Researcher: The starting design is a nanobody against an archaeal signal recognition particle 19 kDa protein. How does it sit?

Target: MKQPGKRVIWPANLDSTKSREEGRKLAKGLAVQAPRLEEINEAATRLSLEAEVAAGKSRPRSWWEKGGYVILPKNDARTTMLRSLASEIKKIRAAKSSQEKTRK

Starting nanobody, numbered sequentially along the chain: EVQLVESGGGLVQAGGSLRLSCAASGFISRIGLGTWYRQAPGKEREWVAAIVGDDYADYADSVKGRFTISRDNSKNTVYLQMNSLKPEDTAVYYCNVYARDYGGRYGDYWGQGTQVTVSS

Folding the sequences together gives this model.
């Protein structure tokens, strides 16, 4: 039985500001606005998924946008993985917003 | 060392139910991704269901509404509840687990498979 490989996840894949032609792979309402590589990496860690970050890379169709990508375990449930990452990023952002309010 | 123990397979009549279990033993601190696959004789292996964390589960169209994937972190176990079973569900079911151990290392583990046979 073969071991799962790795899959490239571009920030555009879960970005609500991108069209599907630009690389979004989630319904817009499930996606997150302009996710950063560090947020994707933190989300993967919280989900117990090993992430490998490759900064400074561009998608072929977005060569002018250099932000990098994340390598995650490959599986046949890509949408489930992307949804979980987007949801976790939203939780990370909500927690930071609460902390900022408390400090003020 | 980590071992996966699959259980819950067997022979059942159409319309019946089975619950498959995939327990990870050893030094696993958390399961990140649990996946079930199946392979019928003469067919290619197909994905059945996946769960990421506690919150996200997804299913192949052929089992949606009948099967439920879940997990119990306290037991490091992934489950597949199979209801309304049909003869076409007959296959060897395989569990795949991607998990972090207590040393912070990640591993990808496969079960040996468990036979599910649904008679008409």
């Amino acid at each position: 039985m073969k071991q799962p490989g790795k899959r490239v996840i571009w920030p555009a894949n879960l970005d609500s500001t991108k069209s599907r032609e630009e690389g979004r792979k989630l319904a817009k309402g499930l996606a997150v606005q302009a996710p950063r590589l560090e947020e994707i990496n933190e989300a993967a860690t919280r989900l117990s998924l090993e992430a490998e970050v490759a900064a400074g890379k561009s998608r072929p169709r977005s060569w002018w946008e250099k932000g990098g990508y994340v390598i995650l375990p490959k599986n046949d449930a890509r949408t489930t993985m992307l949804r979980s990452l987007a949801s976790e990023i939203k939780k990370i952002r909500a927690a930071k917003s609460s902390q900022e309010k408390t400090r003020k | 060392e980590v071992q996966l123990v699959e259980s819950g397979g067997g022979l059942v009549q159409a319309g019946g139910s089975l619950r498959l279990s995939c327990a990870a033993s050893g030094f696993i601190s958390r399961i990140g991704l649990g996946t079930w696959y199946r392979q019928a004789p003469g067919k290619e292996r197909e994905w059945v269901a996946a769960i990421v964390g506690d919150d996200y589960a997804d299913y192949a169209d052929s089992v949606k509404g009948r099967f439920t994937i879940s997990r119990d972190n306290s037991k490091n176990t992934v489950y597949l509840q199979m209801n309304s079973l049909k003869p076409e569900d007959t296959a060897v079911y395989y569990c795949n687990v991607y998990a972090r151990d207590y040393g912070g290392r990640y591993g990808d583990y496969w079960g040996q498979g468990t036979q599910v046979t649904v008679s008409s």

Modeller: Every structure and outcome here is predicted, with no binding measurements behind it. The binder's CDR2 lies against helical target residues: Val52 touches Leu47, Thr80 and Ser84, Tyr56 touches Ser84 and Ser87, and Asp58 hydrogen-bonds to Thr80. In CDR1, Arg30 meets target Ser48 and Leu33 meets target Asn75. Framework Tyr37 and Trp47 engage target Asp76, while CDR3's Tyr98 and Tyr106 cover the target loop around Leu49 and Glu50. Binder Asp108 and Trp110 reach the target's N-terminus.

Researcher: What happens with G53R+Y106A?

Modeller: The pair is expected to hurt badly, and no reliable pose emerges. Binder Gly53 only grazes target Leu47, whereas Tyr106 rests on the target's Ser48, Leu49 and Glu50. Arginine may crowd CDR2, and alanine removes a broad aromatic surface, but this variant cannot separate the effects.

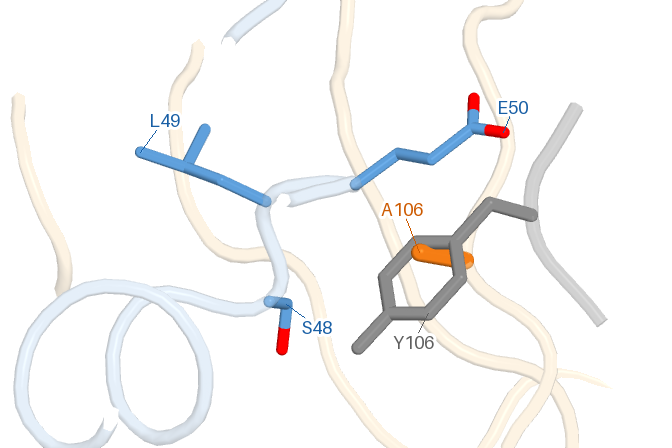
Y106A near target Ser48, Leu49 and Glu50, with the old side chain gray, the new one orange and target residues blue. Throughout, dashed lines are the polar contacts of just the one model drawn; the description keeps to bonds found in a majority of the models.

Researcher: And L33F, in CDR1?

Modeller: It outperforms the start in silico and becomes the best design so far. Leucine touches only target Asn75; phenylalanine also reaches Leu49, Pro73 and Met81. The larger ring probably fills a hydrophobic patch that leucine leaves uncovered.

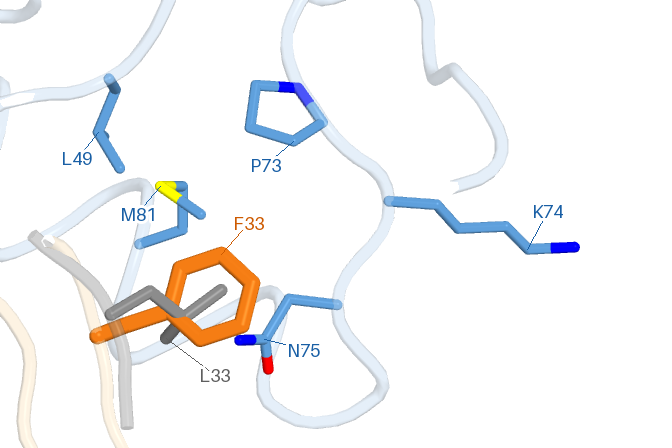
L33F with target Leu49, Pro73, Lys74, Asn75 and Met81.

Researcher: What does D58H do on that background?

Modeller: It comes out far behind in the prediction. Binder Asp58 sits against target Thr80, but with histidine the complex cannot be placed with confidence. Losing the negative charge near target Arg83, or introducing a ring, could be responsible.

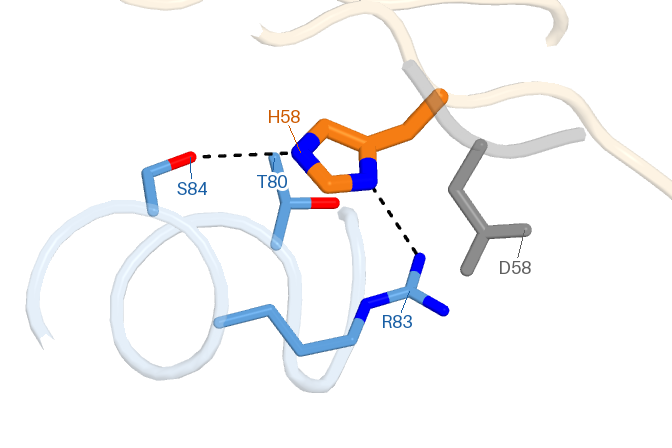
D58H beside target Thr80, Arg83 and Ser84.

Researcher: How does F33Q fare?

Modeller: It is greatly inferior by the score, with no dependable binding mode. The binder gives up the ring that contacts target Leu49, Pro73, Asn75 and Met81. A flexible, polar amide is presumably a poor partner for this mostly nonpolar group, so Phe33 stays.

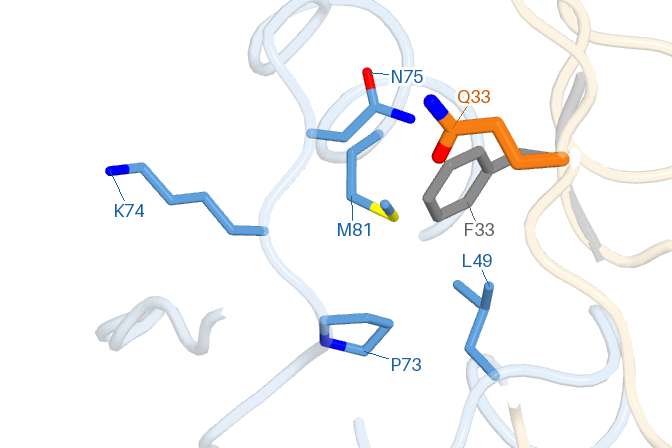
F33Q laid onto the earlier design's pose, with target Leu49, Pro73, Asn75 and Met81.

Researcher: What about G53F?

Modeller: This variant underperforms severely in silico. Binder Gly53 just brushes target Leu47, and phenylalanine leaves the pose uncertain. Both large replacements here accompany a large drop, suggesting that space is tight or that CDR2 needs glycine's backbone freedom.

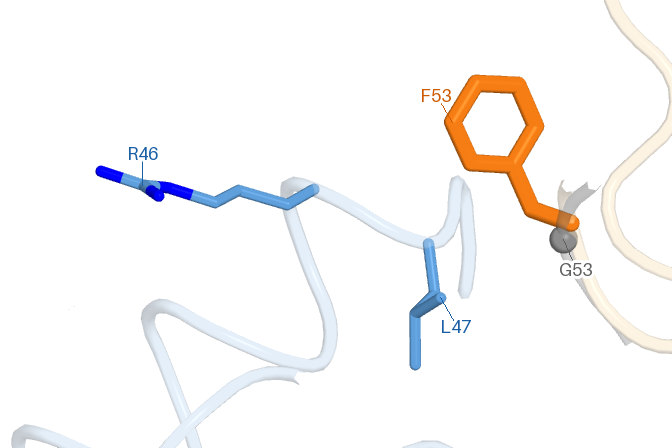
G53F near target Arg46 and Leu47.

Researcher: And R105K, in CDR3?

Modeller: It is about level with the best design so far and is not kept. Neither side chain makes a lasting target contact, and the positive charge is preserved, so little changes at the interface.

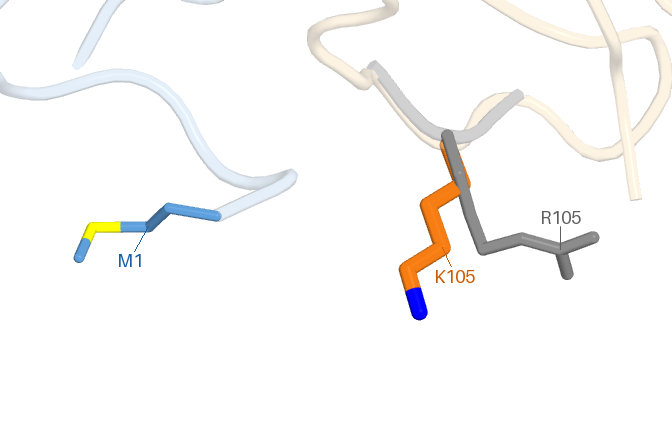
R105K shown with target Met1.

Researcher: What is the result of V52S?

Modeller: It is expected to hurt considerably. Binder Val52 nestles among target Leu47, Thr80, Met81 and Ser84, while the serine variant has no trustworthy pose. Replacing two methyl groups with a hydroxyl likely strips away important nonpolar packing.

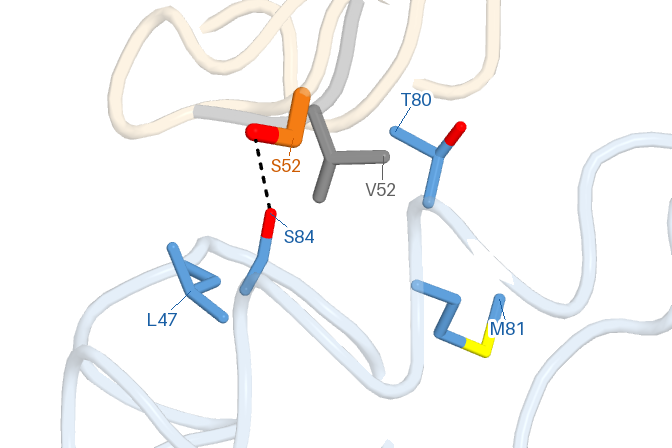
V52S among target Leu47, Thr80, Met81 and Ser84.

Researcher: How does D58R compare?

Modeller: It comes out behind in the prediction. Aspartate lies against target Thr80, whereas arginine only skims Thr79 and Thr80. Together with the histidine result, this suggests a preference for an acidic side chain here, so the binder retains Asp58.

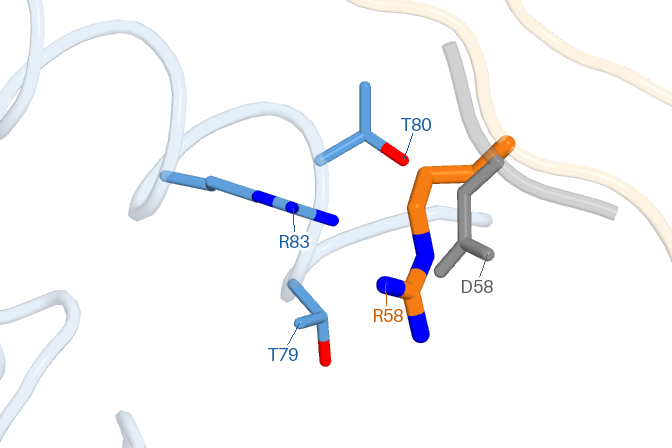
D58R with target Thr79, Thr80 and Arg83.

Researcher: What about Y56P, also in CDR2?

Modeller: By the score, it is inferior. Binder Tyr56 contacts target Leu47, Ser84 and Ser87 and hydrogen-bonds to Glu88 and Lys91. Proline trades these for packing and a backbone hydrogen bond with target Arg83, and binder Asp55 gains a bond to Ser87. The gains apparently fall short, perhaps because proline covers less surface and constrains the backbone.

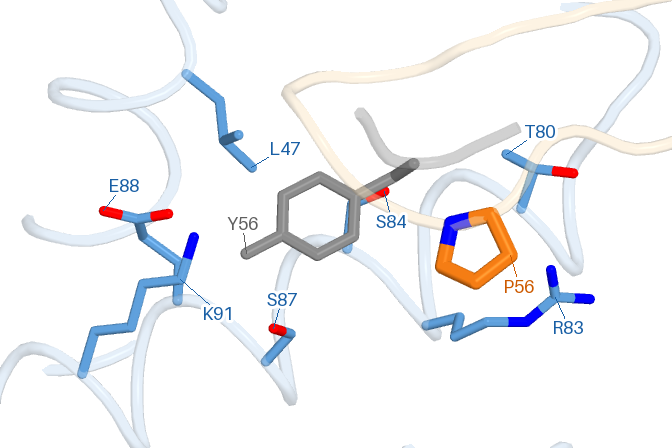
Y56P with target Leu47, Arg83, Ser84, Ser87, Glu88 and Lys91.

Researcher: And D108S, in CDR3?

Modeller: This substitution is expected to help and joins Phe33 in the best design so far. Both residues touch target Pro4 and form a backbone-to-backbone hydrogen bond with target Lys2, so the contacts do not explain the gain. A small neutral residue may simply be easier to accommodate than a charged one.

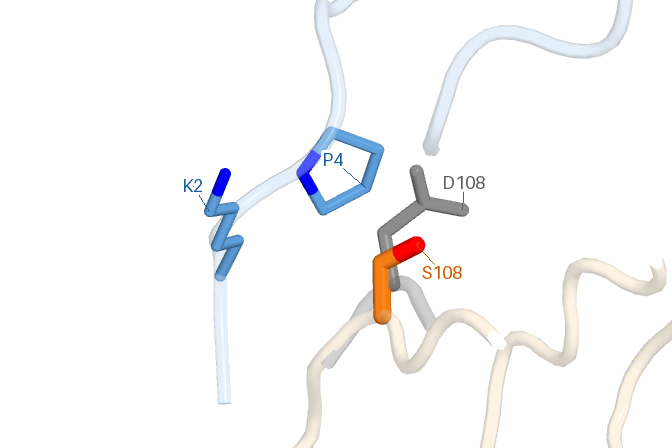
D108S beside target Lys2 and Pro4.

Researcher: What do Y56I+D58E do together?

Modeller: They come out ahead in the prediction, and both are carried forward. Binder Ile56 gives up tyrosine's hydrogen bonds to target Ser87, Glu88 and Lys91, and settles against Thr80, Arg83 and Ser84. Where Asp58 bonds to target Thr80, Glu58 lies along Ala77, Arg78 and Thr79, hydrogen-bonding to the backbone of the latter two and to the Thr79 side chain. The extra methylene plausibly brings the carboxylate within reach of this loop just before the helix, though neither substitution can be credited alone.

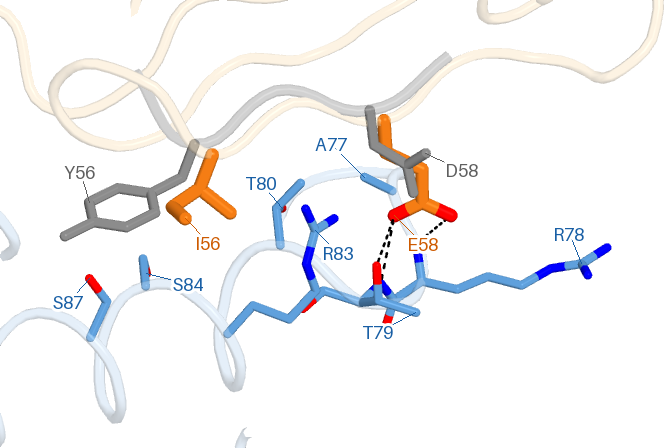
Y56I+D58E with target Ala77, Arg78, Thr79, Thr80, Arg83 and Ser84.

Researcher: How about G107E+S108W+Y109V?

Modeller: The trio underperforms in silico and is set aside. Binder Trp108 spreads over target Gln3, Pro4, Pro73, Lys74 and Asn75, but loses the backbone bond to Lys2. Glu107 loses glycine's faint contacts with the target's N-terminus, and Val109 loses tyrosine's contact with Met1. Elsewhere, binder Tyr94 and Trp110 pick up Met1 and Phe33 picks up Lys74, while Tyr98 leaves Pro4 and Tyr106 drops its backbone bond to Gln3. Added packing seems not to compensate for disturbing CDR3's backbone pairing.

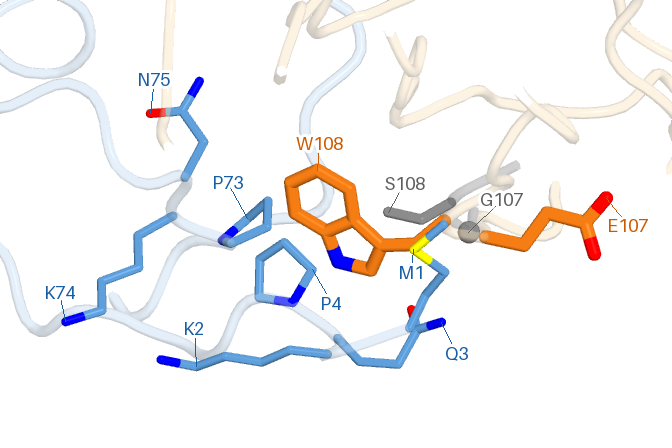
G107E and S108W with target Met1, Lys2, Gln3, Pro4, Pro73, Lys74 and Asn75.

Researcher: And R30G+D54E+A57T?

Modeller: The prediction is roughly a tie, so the best design so far stands. Binder Arg30 bonds to the backbone of target Arg46 and rests on Ser48, which glycine hardly reaches. Neither acid at binder position 54 holds a steady contact, and position 57 keeps its backbone bond to target Arg83. Arg30's contacts appear dispensable, unless the other changes offset their loss.

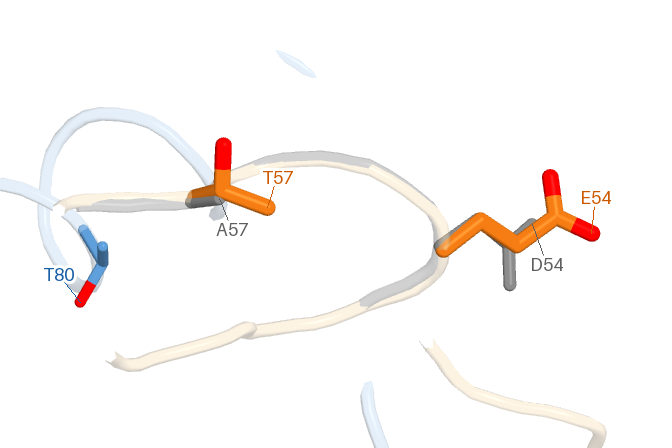
D54E and A57T shown with target Thr80.

Researcher: What does A57T do alone?

Modeller: It makes little difference in silico, and Ala57 stays. The hydrogen bond to target Arg83 uses the binder's backbone, which either residue can supply.

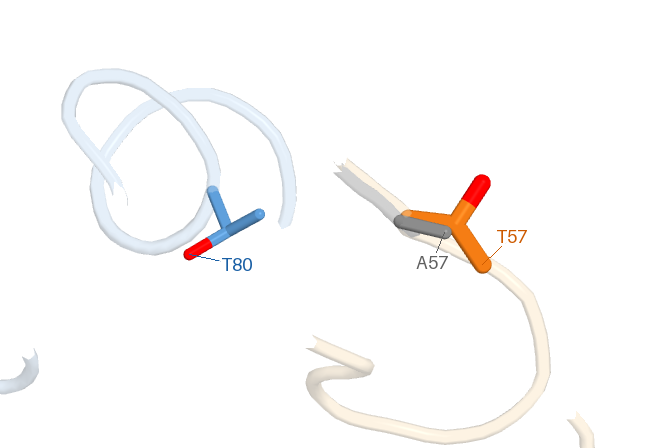
A57T near target Thr80.

Researcher: And the combination V52S+A57T?

Modeller: It is far inferior by the score. Binder Ser52 hydrogen-bonds to target Ser84 but loses valine's packing on Thr80 and Ser84, while Thr57 keeps the Arg83 bond. Binder Phe33 and Ala50 gain contact with Thr80 and Thr35 bonds to Asn75, but Arg30 leaves Ser48, Phe33 leaves Pro73 and Ile56 leaves Thr80. Since A57T alone is neutral, serine is the likely cause: its hydrogen bond seems a poor exchange for nonpolar bulk.

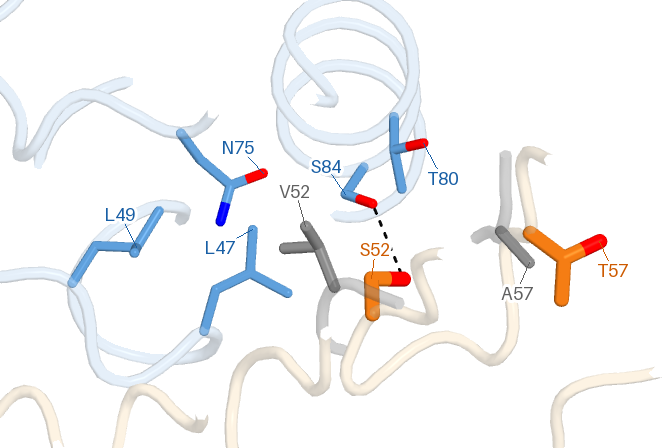
V52S+A57T with target Leu47, Leu49, Asn75, Thr80 and Ser84.

Researcher: What about R30G+V52L+D54E?

Modeller: This variant outperforms the best design so far in silico, and all three substitutions are kept. In this background, binder Val52 touches target Thr80 and Ser84; leucine adds Leu47, Leu49 and Met81, plus a backbone bond to Ser84. Gly30 sheds arginine's Arg46 bond and most of its Ser48 contact, and Glu54 only grazes target Lys91. Binder Phe33 exchanges Pro73 for Thr80, Thr35 bonds to Asn75, and Glu58 bonds to Thr80. R30G and D54E make little difference alongside A57T, so fuller hydrophobic packing by leucine is the probable explanation, although no variant isolates it.

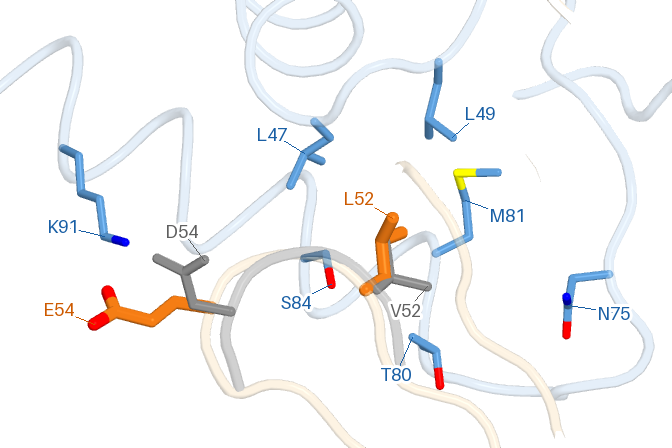
V52L and D54E with target Leu47, Leu49, Asn75, Thr80, Met81, Ser84 and Lys91.

Researcher: Which design is best overall?

Modeller: The one carrying R30G+L33F+V52L+D54E+Y56I+D58E+D108S. It comes out far ahead of the start in the prediction, with a confidently modelled interface.

Final nanobody: EVQLVESGGGLVQAGGSLRLSCAASGFISGIGFGTWYRQAPGKEREWVAAILGEDIAEYADSVKGRFTISRDNSKNTVYLQMNSLKPEDTAVYYCNVYARDYGGRYGSYWGQGTQVTVSS

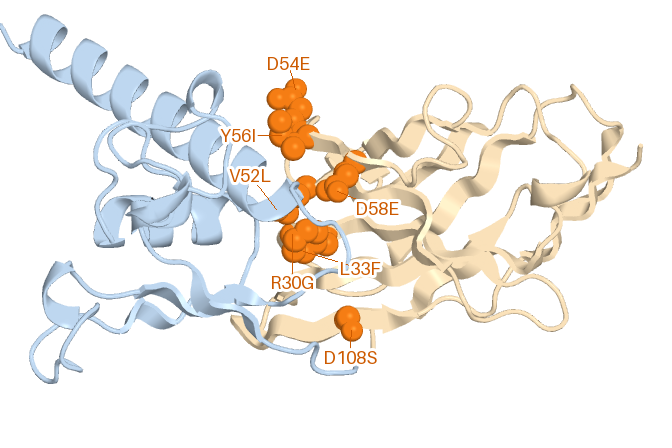
The final complex, with the target pale blue, the binder pale orange and side chains that differ from the start as orange spheres.

Researcher: What does this target want from a binder?

Modeller: The predictions favor substantial hydrophobic side chains at binder positions 33 and 52, phenylalanine and leucine here, covering the target surface formed by Leu47, Leu49, Thr80 and Met81. Beside them, they favor Ile56 against the target helix paired with Glu58, whose carboxylate hydrogen-bonds along target Arg78 to Thr80.

Around that core, binder Tyr37 and Trp47 hold target Asp76, and Tyr98 and Tyr106 cover the loop around target Leu49. A small neutral residue suits binder position 108, with its backbone paired to target Lys2. Binder positions 30, 54, 57 and 105 look tolerant of the changes tried.

The predictions argue against polar replacements at binder positions 33 and 52, bulk at 53, proline at 56, histidine or arginine at 58, and CDR3 changes that break the backbone bonds to the target's N-terminus.